Mutating an antibody Fv against an Azospirillum histidine kinase

The starting design is an antibody Fv whose heavy and light chain loops sit across two helical stretches of the target and the loop between them. The target is a histidine kinase from Azospirillum, possibly just one domain of it.

Target: MILMSADNPAGRKLEDLLPQIAGEVEAKTLKIAADPRPVARRVAENNARIVKLLEEAETLQRASLEALASIGPDEGPLGAPRIGSAA

Starting design: VH: QVQLQQSAAELARPGASVKMSCKASGYTFTRHMMHWVKQRPGQGLEWIGYIIPDDGKTEYNQNFKDKTTLTADKSSSTAYMQLNSLTSEDSAVYYCARADHILRLDYWGQGTLVTVSA VL: DIVLTQSPASLAVSLGQRATISCRASESVSDEGMKFLNWFQQTPGQPPKLLIYGASELASGVPARFSGSGSGTDFSLNIHPMEEDDTAMYFCQQDLSTKFTFGGGTKLEIK

Computed backbone of the complex, before any changes:
Amino acid sequence: MILMSADNPAGRKLEDLLPQIAGEVEAKTLKIAADPRPVARRVAENNARIVKLLEEAETLQRASLEALASIGPDEGPLGAPRIGSAA
Amino acid sequence: QVQLQQSAAELARPGASVKMSCKASGYTFTRHMMHWVKQRPGQGLEWIGYIIPDDGKTEYNQNFKDKTTLTADKSSSTAYMQLNSLTSEDSAVYYCARADHILRLDYWGQGTLVTVSA
Amino acid sequence: DIVLTQSPASLAVSLGQRATISCRASESVSDEGMKFLNWFQQTPGQPPKLLIYGASELASGVPARFSGSGSGTDFSLNIHPMEEDDTAMYFCQQDLSTKFTFGGGTKLEIK
């Protein structure tokens, strides 16, 4: 289990992981930037798209965090949830 | 926003050297190639070379290999170009331009004018 | 080096009409369906601005009246309708590899 939750309180926050993953994709893409072969150019194009998608995912995650902040403070993974109810 | 701020215009005598700068902001400097381009008055654009700031790797146009030295300082996010043994043929505007991950030159500096006169 | 030859060197077009600029490469800049030809616009006193990449793809913020076409060695930039703001120099550029070359440029102005 990767993400921080009540079941994984030592996990990683999604808003921290997304930019780290995007940065690693960018670094990998830089390593092939000088390769003129069409396959390398296609991989670089796909990686640029992947980075954009990760940025969009981060934007959505931060919007959710803003919405949650409007109803109460973040009490951490072991604190009371701000949304949802006991099943 | 991405910005490339180039150093001020240079006046130089034949035989001298000049070193100009290109300060990057608004993106991670070490994740992009920096290219340099020459434009003489009334003439087209001529590719000089690139530097990869992360490891200092360079590649030069054959015509500029003995004329230019490209360097980068990661701590200040600044790329540099030095021109040596100046002649009147070196009088031009010099641009730095960032390459995106698919080699598009998507952001350009404002240019540094070099004038070589006796 | 891949030589890019633009034609015409200078072009005057009436407002609202069509401008067409050609770029011919000394060897193919297409490979496996990918096209490695870009177009730049440069107004006086300004740096070049990317208009078209991959022969036909519009760069961000470029109006739809700009279009590009071609493959192999023969490429065109088309501007329709011609507007006053389009008075500029236009350059083709190849990025088949990191060793870029540019065309000689075409000066476009209002007739």

All structures and binding outcomes here are computed, and none comes from an assay. Residues are numbered sequentially along each chain, not by an antibody convention.

On the first helix, heavy R31 forms a salt bridge with target E26, and heavy H101 hydrogen-bonds to it. On the second, heavy I102 rests against target A44 and E45, while light D95 and E32 pair with target R41 and R42 respectively.

In this model, R to Q at heavy position 31 with L to I at light position 96 appears to weaken binding. Glutamine lacks the charge that pairs with target E26. Light L96 bonds to target R41 through its backbone, which a branched isoleucine might disturb. No reliable pose emerges, so both explanations are inferences.

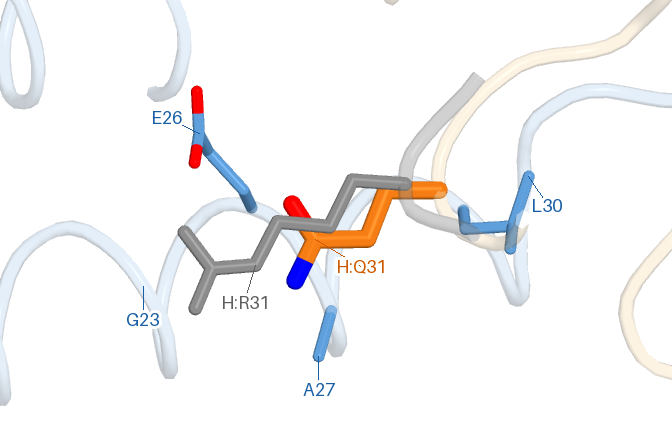
Heavy R to Q at position 31 near target G23, E26, A27 and L30, with the old side chain gray, the new one orange and target residues blue. Throughout, dashed lines are the polar contacts of just the one model drawn; the text follows the consensus of the predictions, so the two can differ.

The binder bearing I to L at heavy position 52, L to H at heavy position 103 and F to L at light position 36 is predicted to bind less tightly than the starting design. Heavy I52 touches target L30, and the other two residues flank target R41. The new pose is uncertain, but a polar histidine or smaller leucine may cover that arginine less well.

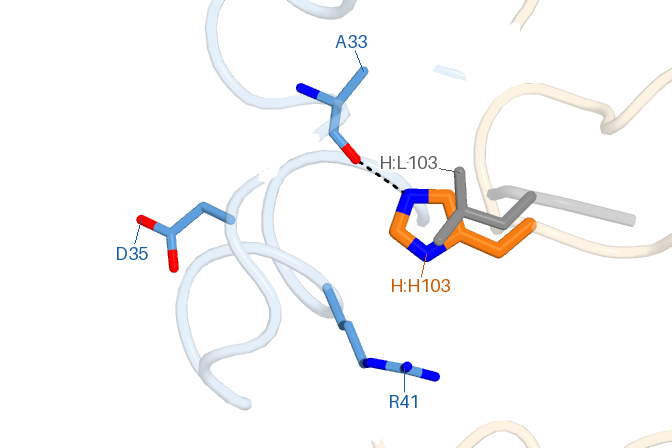
Heavy L to H at position 103 near target A33, D35 and R41.

With R to L at position 31, Y to L at position 50 and I to Q at position 102, all heavy, the variant is predicted to fall far below the starting design. Heavy Y50 only grazes target A34. The other mutations remove the charge facing target E26 and put a polar group by target A44, though no dependable structure shows which matters.

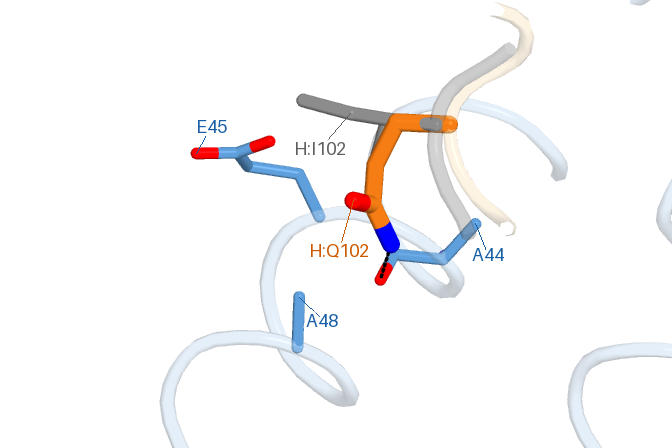
Heavy I to Q at position 102 near target A44, E45 and A48.

The mutant with R to K at heavy position 31 and D to E at light position 95 is expected to bind less avidly. Both charges survive, yet the model cannot place the binder confidently. The salt bridges to target E26 and R41 may depend on shape and reach too.

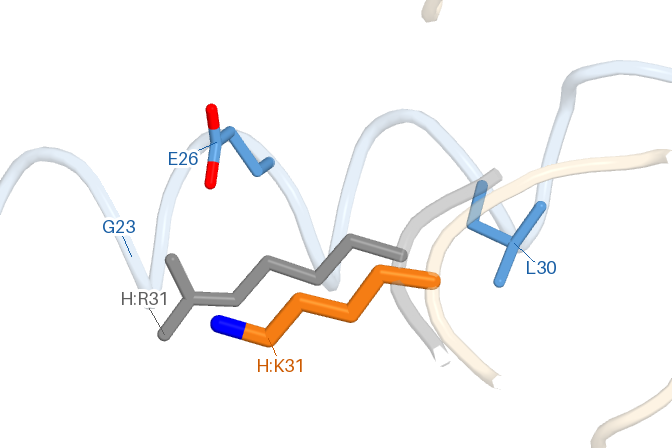
Heavy R to K at position 31 near target G23, E26 and L30.

E to Y at position 32 and M to W at position 34, both light, appear in the model to impair binding. The salt bridge to target R42 loses its acid, and a rigid ring replaces the flexible methionine lying against target P38, R41 and R42. Crowding is plausible, though the pose is unresolved.

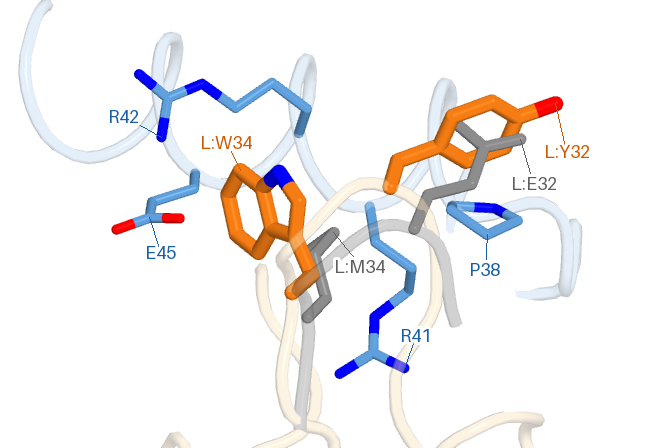
Light E to Y at position 32 and M to W at position 34 near target P38, R41, R42 and E45.

The binder bearing only R to D at heavy position 31 is predicted to engage the target far less tightly. No trustworthy pose results, but this single mutation implicates the arginine directly. Aspartate is short and probably repels target E26.

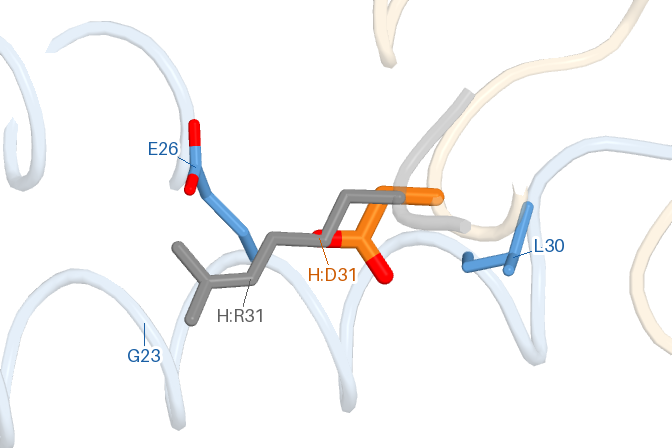
Heavy R to D at position 31 near target G23, E26 and L30.

With M to Y at light position 34 alone, the variant is predicted to underperform the starting design. Its placement is uncertain. Tyrosine presumably cannot mold itself to target P38, R41 and R42 as methionine does.

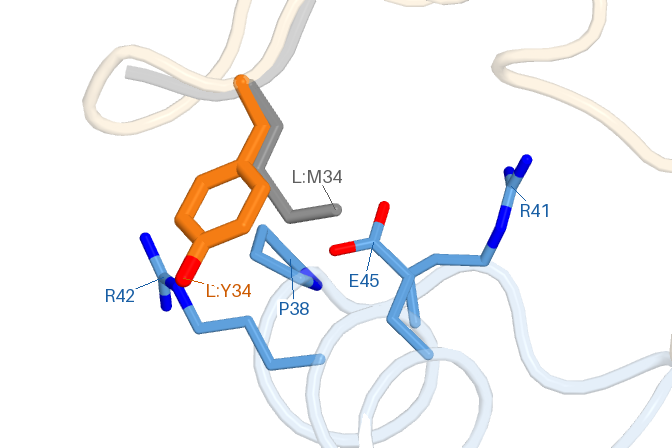
Light M to Y at position 34, overlaid on the earlier pose, near target P38, R41, R42 and E45.

The mutant with D to Y at position 31 and D to E at position 95, both light, is expected to bind less avidly. One mutation adds bulk beside target P38, and the other lengthens the acid paired with target R41. Either could spoil the fit, and no clear pose separates them.

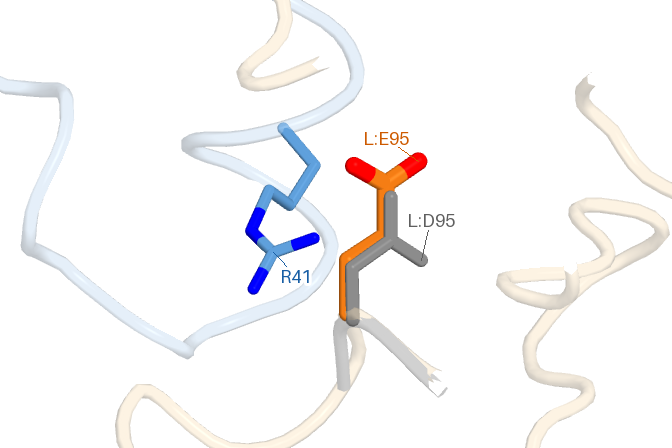
Light D to E at position 95 near target R41.

In this model, Y to F at position 50, H to N at position 101 and I to V at position 102, all heavy, appear to improve binding. Heavy F50 still only brushes target A34, and heavy V102 keeps the contacts with target A44 and E45. Heavy N101 bonds to the backbone of target E26 and lies against T29 and L30, while heavy R104 gains a salt bridge with target E45. Smaller side chains may let the loop settle better, though no one mutation can be credited. All three carry forward into the best design so far.

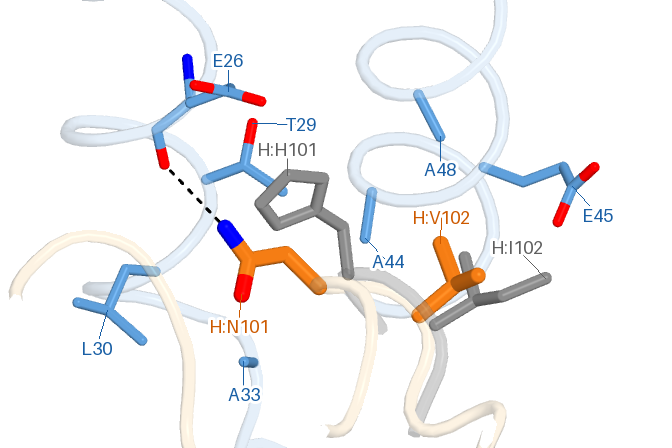
Heavy H to N at position 101 and I to V at position 102 near target E26, T29, L30, A33, A44, E45 and A48.

The binder bearing M to G at position 34 and L to W at position 96, both light, is predicted to bind far less tightly than the best design so far. Glycine removes the side chain covering target P38, R41 and R42, and tryptophan may crowd the backbone bond to R41. The model finds no convincing arrangement.

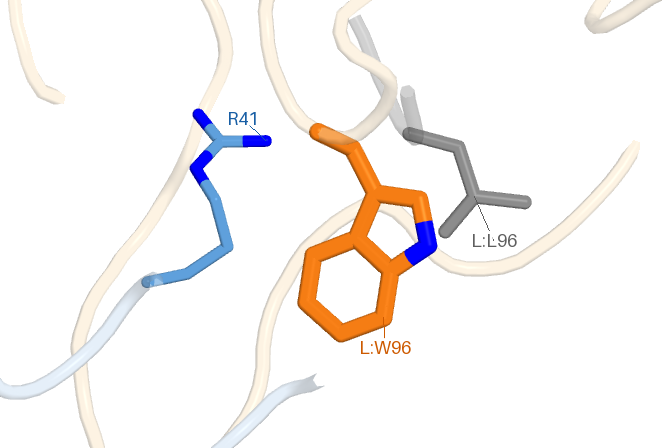
Light L to W at position 96 near target R41.

With F to M at heavy position 50, F to D at light position 36 and S to L at light position 97, the variant is predicted to do far worse. The old residues at heavy 50 and light 97 make only glancing contact. Light F36 lies against target R41, and an acid may be a poor substitute for its flat face, but the pose is too uncertain to tell.

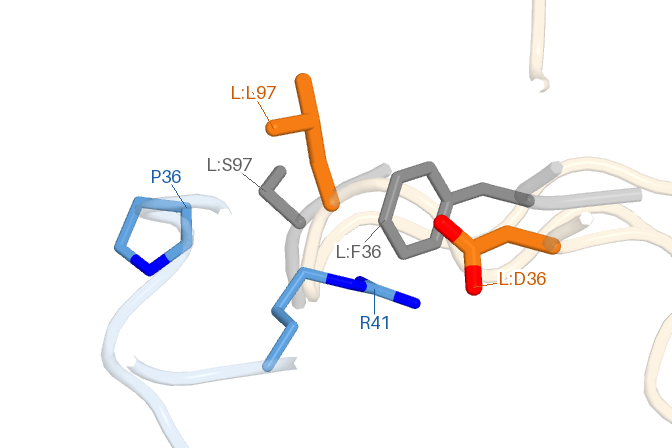
Light F to D at position 36 and S to L at position 97 near target P36 and R41.

The mutant with H to L at position 32 and V to D at position 102, both heavy, is expected to bind far less avidly. Heavy H32 merely skims target E26 and L30. Aspartate brings a negative charge to the valine's place beside target A44 and E45, a likely mismatch, though no reliable structure confirms it.

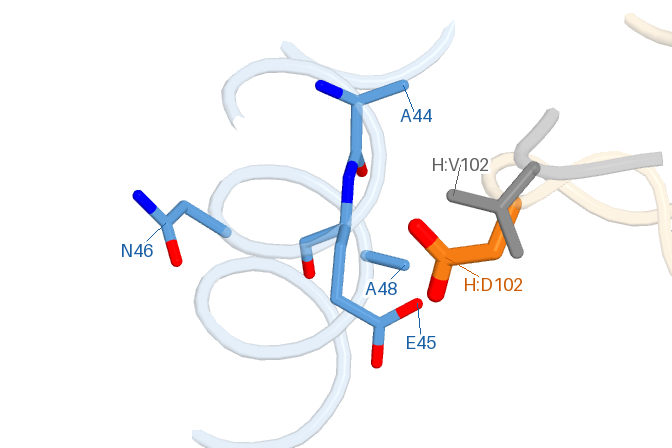
Heavy V to D at position 102, overlaid on the earlier pose, near target A44, E45, N46 and A48.

N to Y at heavy position 101, with M to L at light position 34 and T to I at light position 98, appears in the model to weaken binding greatly. Tyrosine may be too large where asparagine bonds to the backbone of target E26. The other mutations alter the surfaces meeting target P38, R41, R42 and A34, and the new contacts cannot be assigned.

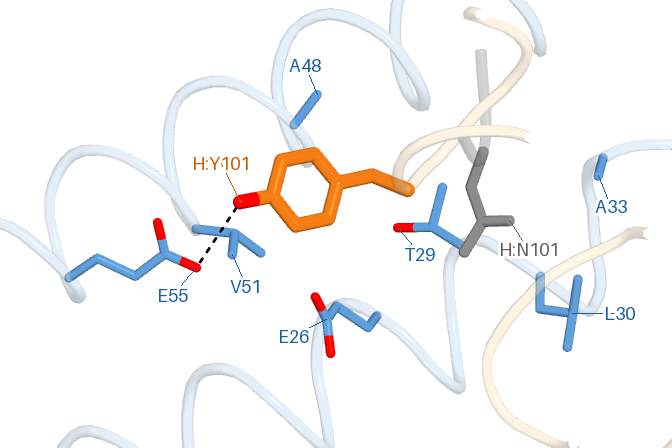
Heavy N to Y at position 101 near target residues including E26, T29, L30 and A33.

The binder bearing L to V at heavy position 103 and E to G at light position 32 is predicted to bind more tightly than the best design so far. Heavy 103 moves from target R41 to A44, and light 32 gives up its bonds to target R42 and its contact with P38. Heavy M33 and I52 now meet target A33, and heavy F50 meets target A34, while heavy I52 and N101 leave target L30 and heavy N101 also leaves target T29. A closer fit on the alanines may outweigh the lost salt bridge. Both mutations are kept.

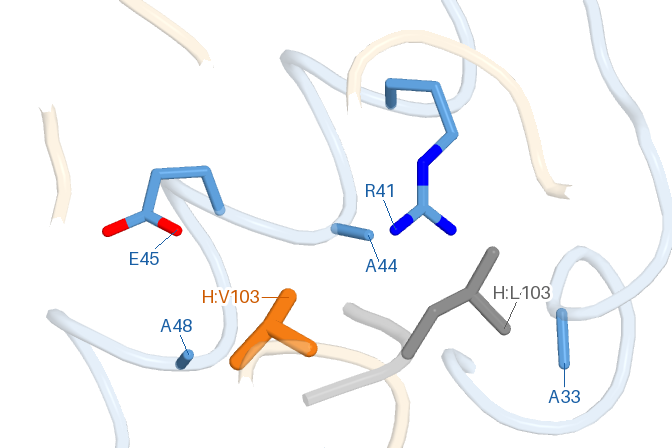
Heavy L to V at position 103 near target A33, R41, A44, E45 and A48.

With H to Y at heavy position 32 and D to E at light position 31, the variant is predicted to fall far short of the best design so far. Heavy H32 hardly reaches target E26, but light D31 by now forms a salt bridge with target R42 beside P38. A longer acid may misalign that pair, although the pose is unresolved.

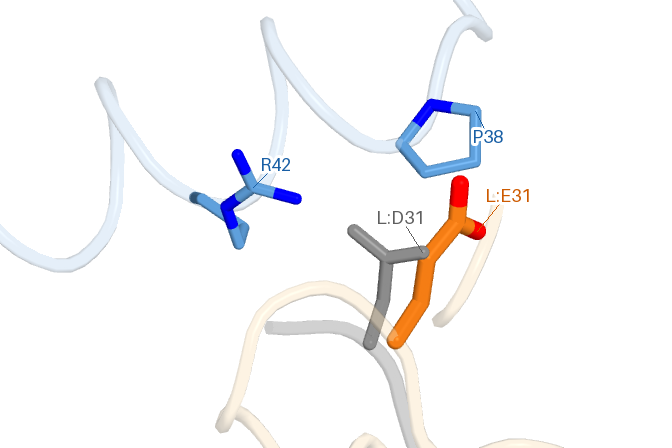
Light D to E at position 31, overlaid on the earlier pose, near target P38 and R42.

The mutant with only V to T at heavy position 102 is expected to bind far less avidly. The valine now nestles against target T29, L30 and A33, with a backbone bond to R41. Threonine instead lies by target A44 and E45, the binder shifts, and heavy N101 loses its bond to target E26. The two side chains are similar in shape, so the hydroxyl probably suits this nonpolar patch poorly.

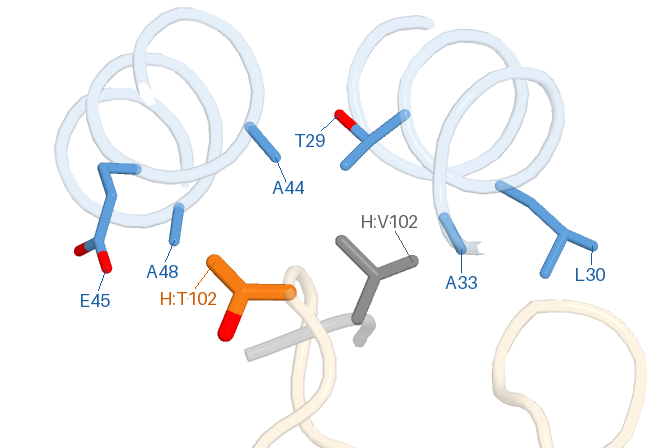
Heavy V to T at position 102 near target T29, L30, A33, A44, E45 and A48.

In this model, D to N at light position 95 appears to strengthen binding. The aspartate no longer has its original salt bridge with target R41. Asparagine keeps the backbone bond to that residue and adds a hydrogen bond to target E45, which an acid would tend to repel. Heavy V103 gains contact with target E45 and A48, although heavy V102 loses its bond to target R41. The mutation is kept.

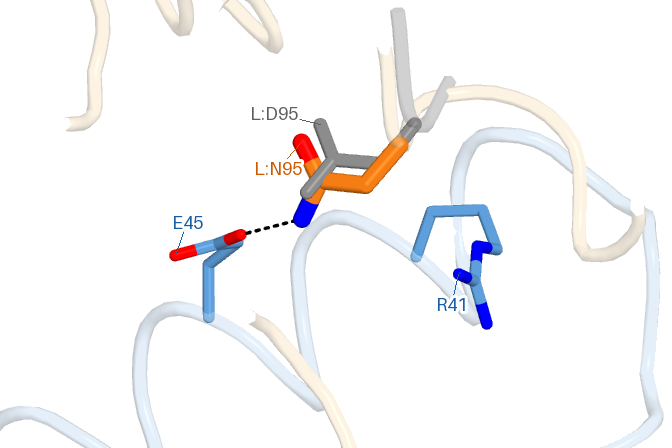
Light D to N at position 95 near target R41 and E45.

This variant is the best overall, with a confidently modelled interface and far better predicted binding than the start. It carries heavy F50, N101, V102 and V103, and light G32 and N95.

Final design: VH: QVQLQQSAAELARPGASVKMSCKASGYTFTRHMMHWVKQRPGQGLEWIGFIIPDDGKTEYNQNFKDKTTLTADKSSSTAYMQLNSLTSEDSAVYYCARADNVVRLDYWGQGTLVTVSA VL: DIVLTQSPASLAVSLGQRATISCRASESVSDGGMKFLNWFQQTPGQPPKLLIYGASELASGVPARFSGSGSGTDFSLNIHPMEEDDTAMYFCQQNLSTKFTFGGGTKLEIK

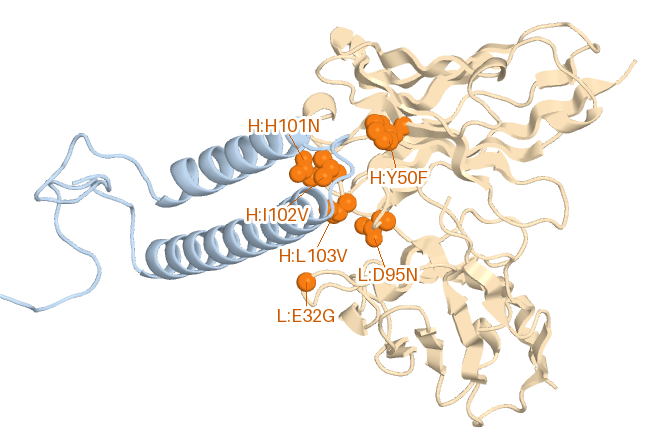
The final complex, with the target pale blue, the binder pale orange and side chains that differ from the start as orange spheres.

The predictions favor compact side chains in the third heavy loop: asparagine at 101 to bond with the backbone of target E26, and valines at 102 and 103 against target T29, L30, A33, A44 and A48. Around them, heavy D100 pairs with target K52, heavy R104 with target E45, and light D31 with target R42. Heavy 31 prefers arginine, which ends up bonding to the backbone of target G23 and lying along E26 and A27. On the light chain, the model favors flexible M34, aromatic F36 and leucine at 96 around target R41 and R42, with a neutral amide at 95 facing target E45. It disfavors an acid at heavy 31, polar groups at heavy 102 and rings at light 34. Longer acids at light 31 and 95 also look unpromising, though they appear only alongside other mutations.